# Mutating an antibody Fv against a mycobacterial HAD hydrolase

The target is a HAD family hydrolase from Mycobacteriaceae, possibly one domain of it. The site consists mostly of loops rich in acidic residues and glycine, with contributions from helix and strand.

Target sequence: MKTVTIAFDVDGTLRDNTITDAYVANERIRTLLITLAGMKNTRIMVWSGGGEGYARRAADAMGIVKYVDVYADKGYGGYDAEGRPIFHTDLLPDIAFDDIEECELGALNLIVDEKGFTPGYVPPGDRPSRT

Starting Fv: VH: EVKLEESGGGLVQPGGSMKLSCATSGFDMFVIHFDWVRQSPEKGLEWVAEILYSGSNGATYYAESVKGRFTISRDDSKRRVYLQMNTLRAEDTGIYYCTGRLHDRRYLPYWGQGTLVTVSA VL: DVVMTQTPLSLPVSLGNQASISCRSSQSVKAGRSSNLLHWYLQKPGQSPKLLIYKASKRFSGVPDRFSGSGSGTDFTLKISRVEAEDLGVYFCSQSLRRPLTFGSGTKLEIK

A model of the two together, with the target as the first chain:
Amino acid sequence: MKTVTIAFDVDGTLRDNTITDAYVANERIRTLLITLAGMKNTRIMVWSGGGEGYARRAADAMGIVKYVDVYADKGYGGYDAEGRPIFHTDLLPDIAFDDIEECELGALNLIVDEKGFTPGYVPPGDRPSRT
Amino acid sequence: EVKLEESGGGLVQPGGSMKLSCATSGFDMFVIHFDWVRQSPEKGLEWVAEILYSGSNGATYYAESVKGRFTISRDDSKRRVYLQMNTLRAEDTGIYYCTGRLHDRRYLPYWGQGTLVTVSA
Amino acid sequence: DVVMTQTPLSLPVSLGNQASISCRSSQSVKAGRSSNLLHWYLQKPGQSPKLLIYKASKRFSGVPDRFSGSGSGTDFTLKISRVEAEDLGVYFCSQSLRRPLTFGSGTKLEIK
């Protein structure tokens, strides 16, 4: 059985979308990471355009270091003429969780918002009235 | 709490020089890109310069109107961002804002209060 | 450069009524398949601009839900469902797809 590498971005994915040093976790995605880390043949990677050291500091602040197998730099290099983000990484995760729709660094890419939902998802209790 | 505070503005003659400073606090500066944006009645809001976080080689980018005259820089140990402005022109007059954003964000969520630069004979 | 055109330039409104502001870009600001790098800022009198809406429709932290953004490609709209006195100021749209970042000329929201 081959190992499945599952990558999680930090900002806007594992944590809130602020620049503060409070590191408020996105609890839905944090819980998902912990759950997947318990599965056989999985490798949990946490990475960031802010670098490997930042990725580890964020994981430590959110209490998930013991579930993470790999910390990595996404190699963010700005964006090209078409507005696509440039990433200088040779890492090829099987599954990548990210909040940036333009970021397609995994074989399967799952885009989430900072609350752990698909962008644009409206929970049933928040949906507009039909009248 | 995120804070950005510009200083160093004032009156300067055309052809002169001025250095703006931006003091920062409340965040991990190593993952933050900074921009300078200026505002004038004639041109409205105008992006001036960008400096990427240090892990991206600290690359800088400039508006064509200031390229060769302005230099953006940062000193992460002092938590400061700078804008060195040389060969100033009347059209450089305006309020200069320091802004901060995450390394992979392309919108400007945090702005300082601004510092006024007046270029007049 | 991508030119951002806002209409109207001045928008008088009665408190409690809806306001609608249009922004048109000279080029598409759509990145990849789905992201629109179009943002809305409010500058209240005597203050610096504050981010309201990013990526056309996403409210920034602390922005009331009476603010909503919509549109794609080159045509975008900001709506305020029930204008309050604290909403007064100048609204700017901005694109960040292409350097240089560019801003609209602003729409001044004022009480009728």
């Amino acid at each position: 059985m081959k190992t499945v590498t599952i990558a999680f971005d930090v900002d806007g994915t594992l944590r809130d979308n602020t620049i503060t040093d409070a590191y408020v976790a996105n609890e839905r995605i944090r819980t998902l990471l912990i759950t997947l880390a318990g599965m056989k043949n999985t490798r949990i990677m946490v990475w960031s355009g802010g670098g490997e050291g930042y990725a580890r500091r964020a994981a430590d602040a959110m209490g998930i270091v013991k579930y993470v197998d790999v910390y990595a730099d996404k190699g963010y290099g700005g964006y090209d003429a078409e507005g696509r983000p440039i990433f200088h990484t040779d890492l090829l995760p099987d599954i990548a969780f990210d909040d940036i729709e333009e970021c397609e660094l995994g074989a399967l890419n799952l885009i989430v918002d900072e609350k752990g939902f698909t962008p644009g998802y409206v929970p049933p209790g928040d949906r507009p009235s039909r009248t | 709490e995120v804070k950005l505070e510009e200083s160093g503005g004032g009156l300067v003659q055309p052809g002169g020089s001025m250095k703006l400073s931006c003091a920062t606090s409340g965040f991990d500066m190593f993952v933050i890109h900074f921009d300078w944006v200026r505002q004038s009645p004639e041109k409205g809001l105008e992006w001036v310069a960008e400096i990427l976080y240090s892990g991206s080689n600290g690359a800088t980018y400039y508006a064509e109107s200031v390229k060769g005259r302005f230099t953006i820089s940062r000193d992460d140990s002092k938590r400061r961002v700078y804008l060195q402005m040389n060969t100033l022109r009347a059209e450089d007059t305006g309020i200069y804002y320091c802004t901060g954003r995450l390394h992979d964000r392309r919108y400007l969520p945090y702005w300082g209060q601004g510092t006024l630069v007046t270029v007049s004979a | 450069d991508v030119v951002m055109t806002q209409t109207p330039l001045s928008l008088p409104v009665s408190l409690g009524n809806q306001a609608s502001i249009s922004c048109r870009s000279s080029q598409s600001v759509k990145a990849g398949r789905s992201s629109n790098l179009l943002h809305w800022y409010l500058q209240k009198p005597g203050q610096s601009p504050k981010l309201l809406i990013y990526k056309a429709s996403k409210r920034f932290s602390g922005v009331p839900d009476r603010f909503s953004g919509s549109g794609s490609g080159t045509d975008f709209t900001l709506k305020i469902s029930r204008v309050e006195a604290e909403d007064l100021g100048v609204y700017f749209c901005s694109q960040s797809l292409r350097r240089p970042l560019t801003f609209g000329s602003g729409t001044k929201l004022e009480i009728k």

All structures and binding effects here are computed, and none is measured. Numbering runs sequentially along each chain rather than following an antibody scheme.

## 1. Heavy-chain Y53F

Predicted affinity after Y53F stands above that of the starting design. This CDR-H2 residue gives up its hydrogen bond to the backbone of target Gly49, keeps packing on Gly50 and now reaches Tyr76. A nonpolar ring seems to suit this surface better than a hydroxyl-bearing one. The mutation is kept.

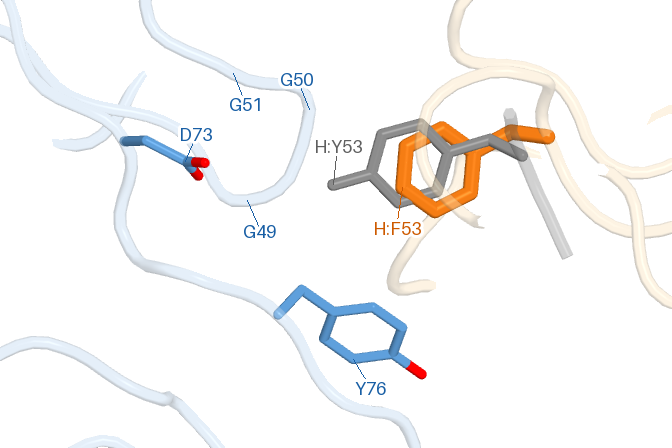
Heavy-chain Y53F, with the old side chain gray, the new one orange, and target residues including Gly49, Gly50 and Tyr76 blue. Throughout, dashed lines are the polar contacts of just the one model drawn; the discussion ignores those that don't recur across predictions.

## 2. Heavy-chain R105H

R105H reduces modelled binding relative to the best design so far. The CDR-H3 arginine forms a salt bridge with target Asp99 and hydrogen bonds to Asn17 and the Asp11 backbone. Histidine only grazes Asn17, probably because it is shorter and mostly uncharged. Arginine stays.

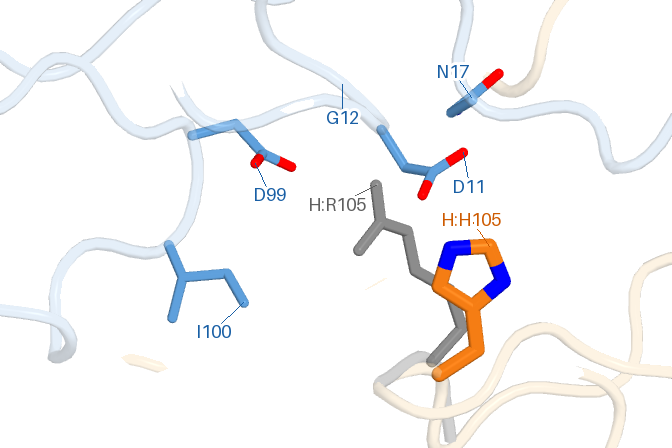
Heavy-chain R105H beside target Asp11, Asn17 and Asp99.

## 3. Heavy-chain F27H and R106Y

For F27H with R106Y, the prediction is greatly weakened binding. In CDR-H1, histidine trades phenylalanine's packing on target Ile19 for glancing contacts. In CDR-H3, tyrosine still rests on target Tyr79 but lacks arginine's hydrogen bond to the Gly83 backbone. Either loss could matter, and both mutations are dropped.

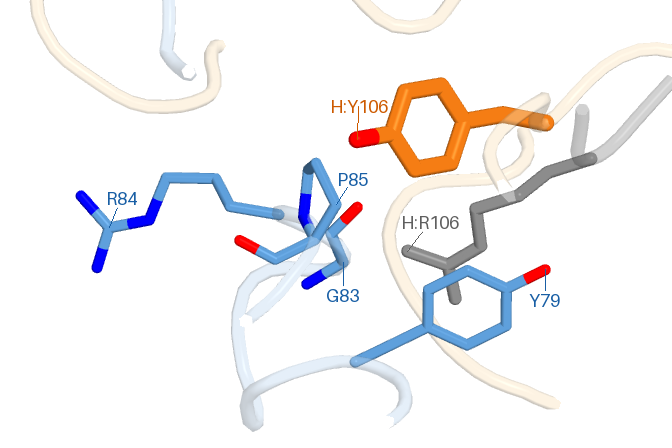
Heavy-chain R106Y beside target Tyr79 and Gly83.

## 4. Heavy-chain D28E

With D28E, affinity is expected to increase. The CDR-H1 carboxylate keeps its salt bridge with target Arg57 and adds a hydrogen bond to Tyr23, plausibly through glutamate's longer reach. Heavy-chain Tyr110 also gains a hydrogen bond to the backbone of target Ile19. D28E carries forward.

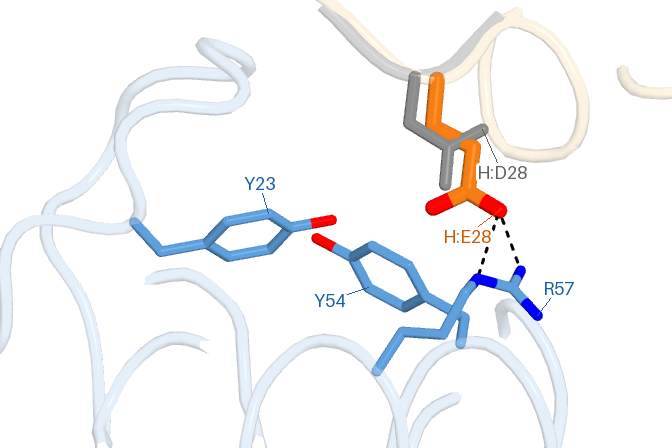
Heavy-chain D28E with target Tyr23, Tyr54 and Arg57.

## 5. Heavy-chain Y110N and light-chain A31Y

The short version for Y110N with A31Y: far worse predicted binding. In CDR-H3, asparagine still touches target Ile19 but loses tyrosine's hydrogen bond to that backbone and its packing on Thr18. In CDR-L1, the new tyrosine extends alanine's contact with target Gly83 to Arg84, Pro85 and Glu102, while light-chain Gly32 loses its backbone hydrogen bond with target Glu82. The added surface apparently cannot offset the losses, and neither mutation is kept.

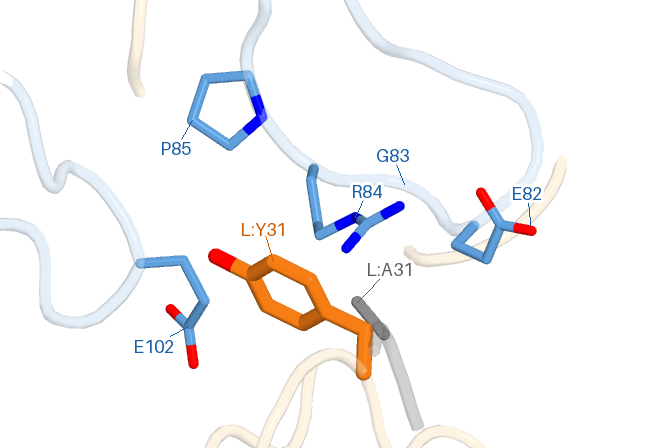
Light-chain A31Y with target Gly83, Arg84, Pro85 and Glu102.

## 6. Heavy-chain F27E

In the model, the F27E mutant looks like a much worse binder than the best design so far. The side chain leaves target Ile19 for Tyr23, and light-chain Lys55 and Lys58 lose their salt bridges with target Glu101. A carboxylate is probably a poor partner for the hydrophobic isoleucine. Phenylalanine stays.

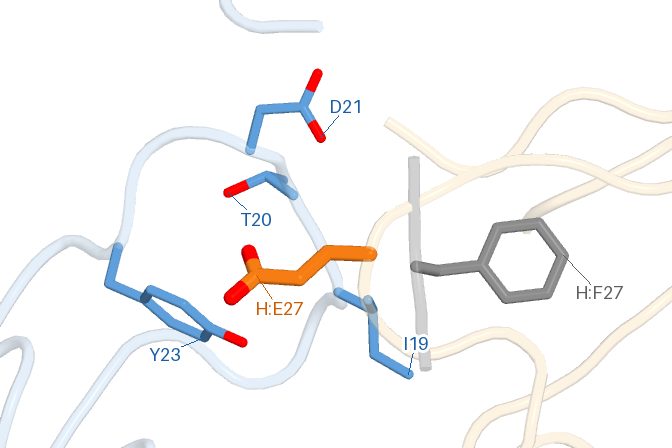
Heavy-chain F27E near target Ile19 and Tyr23.

## 7. Heavy-chain V31I and H103Y

Computed affinity after V31I and H103Y is about level with the best design so far. In CDR-H1, isoleucine covers target Gly50 and Tyr54 just as valine does. In CDR-H3, tyrosine retains histidine's packing on target Gly49, Gly50 and Tyr76, while a hydrogen bond shifts from the Gly50 backbone to that of Gly49. The pair seems tolerated but is not adopted.

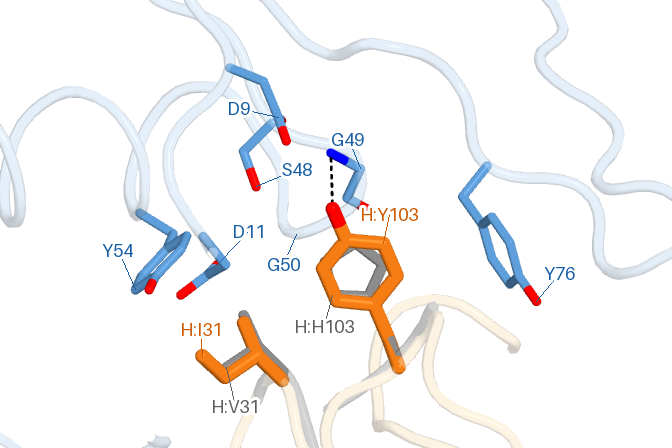
Heavy-chain V31I and H103Y with target Gly49, Gly50, Tyr54 and Tyr76.

## 8. Heavy-chain F53K and Y110L

Together, F53K and Y110L sharply reduce predicted binding. Lysine exchanges ring packing on target Tyr76 for a hydrogen bond to the Gly49 backbone. Leucine keeps contact with target Ile19 but loses the hydrogen bond there and the packing on Thr18. The backbone bond between light-chain Gly32 and target Glu82 also disappears. Two aromatic rings go at once, so their effects cannot be separated, and both mutations are discarded.

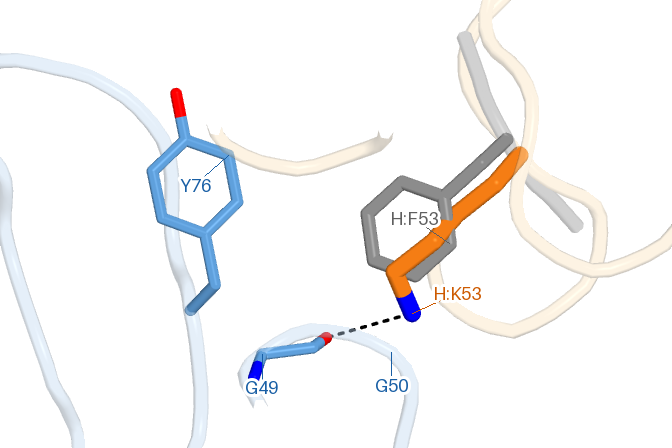
Heavy-chain F53K near target Gly49, Gly50 and Tyr76.

## 9. Heavy-chain D104F

For D104F, the computed call is much weaker binding. The CDR-H3 aspartate lies against target Tyr76 and Ile100, close to the like charge of Asp9. Removing that repulsion might seem helpful, but the mutant cannot be placed on the target with confidence, so no contacts explain the result. The ring may simply be too bulky. Aspartate stays.

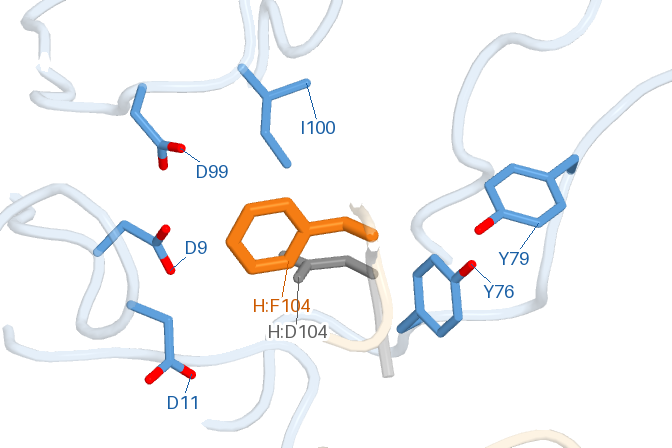
Heavy-chain D104F with target Asp9, Tyr76 and Ile100.

## 10. Heavy-chain F27I

With F27I, affinity is expected to decrease. Isoleucine preserves the packing on target Ile19, but heavy-chain Tyr110 loses its hydrogen bond to that residue's backbone. The penalty is milder than with glutamate, suggesting that hydrophobicity supplies part of what this position needs and ring shape adds more. The mutation is dropped.

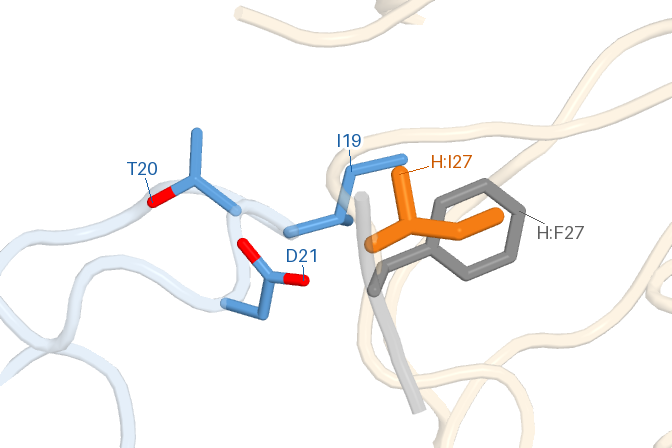
Heavy-chain F27I beside target Ile19, Thr20 and Asp21.

## 11. Heavy-chain E28L

In brief, E28L gives far worse modelled binding. Leucine lies against target Asp21, Tyr23 and Tyr54, but can make neither the salt bridge with Arg57 nor the hydrogen bond to Tyr23. Heavy-chain Val2 and Tyr110 also lose contacts with target Ile19. Nonpolar packing appears to be no substitute for the charge pair, so glutamate stays.

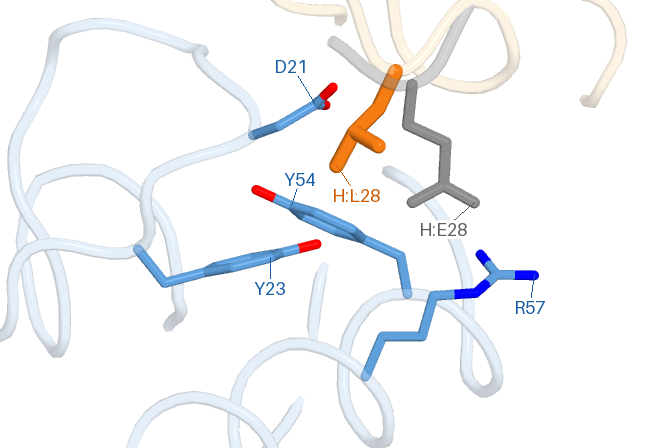
Heavy-chain E28L with target Asp21, Tyr23, Tyr54 and Arg57.

## 12. Light-chain Y54F and L97Y

The Y54F and L97Y mutant is predicted to bind about as well as the best design so far. The framework tyrosine loses its hydroxyl and its hydrogen bond to target Asn17. In CDR-L3, the new tyrosine packs on target Glu82, which leucine only brushes, and light-chain Arg33 gains a salt bridge with target Glu104. Gains and losses may cancel, or each may be small. Neither mutation is kept.

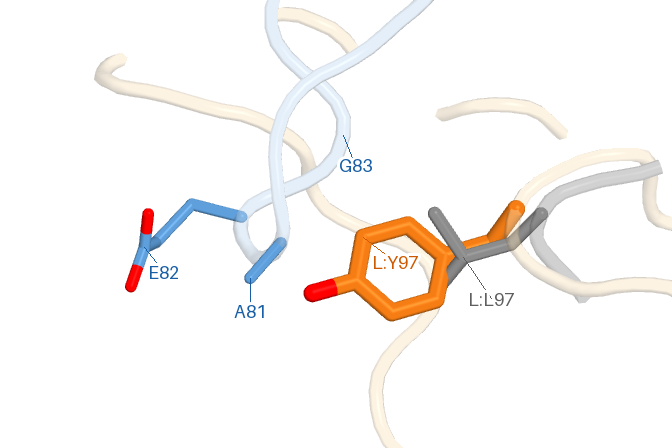
Light-chain L97Y near target Ala81, Glu82 and Gly83.

## 13. Light-chain A31H

Predicted affinity after A31H stands far below that of the best design so far. Histidine contacts target Arg84 and Glu102 instead of Gly83. Light-chain Gly32 loses its backbone bond with target Glu82, and light-chain Lys55 and Lys58 lose their salt bridges with target Glu101, although other polar contacts form. As with tyrosine here, bulk probably displaces the loop. Alanine stays.

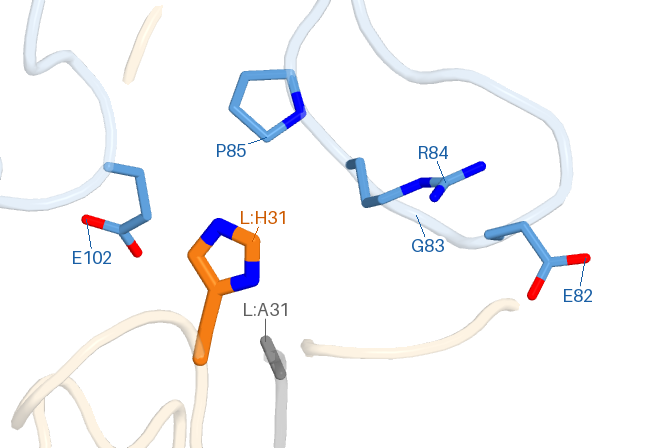
Light-chain A31H with target Glu82, Gly83, Arg84 and Glu102.

## 14. Heavy-chain F30D and light-chain S35T

F30D with S35T improves computed binding. In CDR-H1, a phenylalanine that hardly reaches target Gly50 becomes an aspartate that forms a salt bridge with Arg57. In CDR-L1, threonine only skims target Glu102, much like serine. Elsewhere, heavy-chain Phe53 regains packing on target Gly50, and light-chain Lys55 loses its bridge to target Glu101. The new charge pair is a plausible cause, but neither mutation is tested alone. Both are kept.

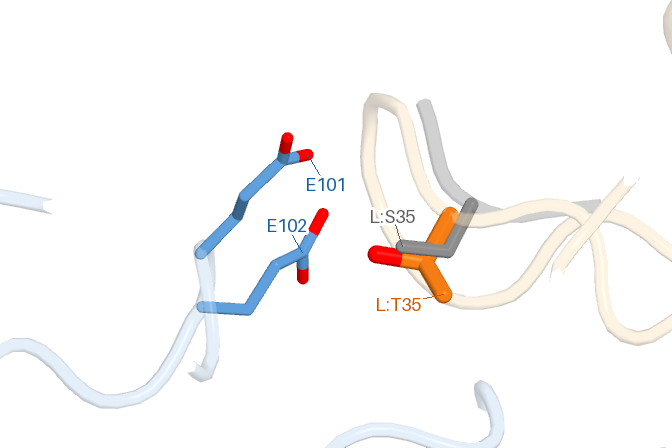
Light-chain S35T beside target Glu101 and Glu102.

## The resulting design

The best design overall is mutant 14, which carries heavy-chain D28E, F30D and Y53F with light-chain S35T. It is predicted to bind far better than the start, and its interface is modelled with confidence.

Final Fv: VH: EVKLEESGGGLVQPGGSMKLSCATSGFEMDVIHFDWVRQSPEKGLEWVAEILFSGSNGATYYAESVKGRFTISRDDSKRRVYLQMNTLRAEDTGIYYCTGRLHDRRYLPYWGQGTLVTVSA VL: DVVMTQTPLSLPVSLGNQASISCRSSQSVKAGRSTNLLHWYLQKPGQSPKLLIYKASKRFSGVPDRFSGSGSGTDFTLKISRVEAEDLGVYFCSQSLRRPLTFGSGTKLEIK

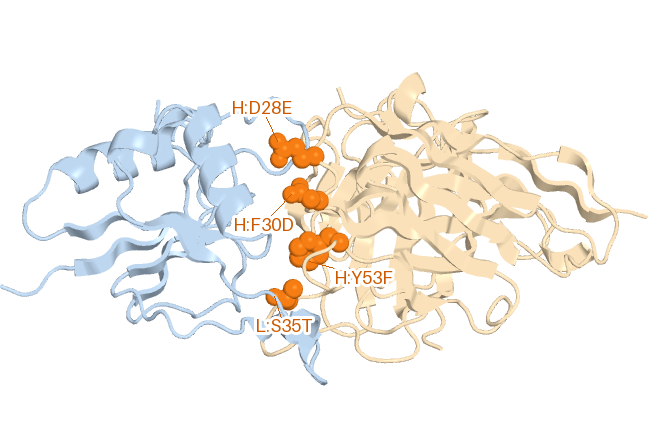
The final complex, with the target pale blue, the binder pale orange and the side chains that differ from the start as orange spheres.

## What this target wants

On the heavy chain, the predictions favor acidic side chains facing target Arg57: glutamate at position 28 and, less certainly, aspartate at 30. Around target Ile19 they favor heavy-chain Phe27 and probably Tyr110, which is only changed in paired mutants. Heavy-chain position 53 does best with a plain aromatic ring near target Gly50, and heavy-chain Arg105 supplies a long, positive side chain for target Asp99.

On the light chain, the predictions favor a small residue at position 31, which appears to let the neighboring backbone bond with target Glu82. They argue against bulk there, against charge at heavy-chain position 27, against removing the salt bridges to target Arg57 or Asp99, and against replacing heavy-chain Asp104 with a large ring, even though it sits beside a like charge.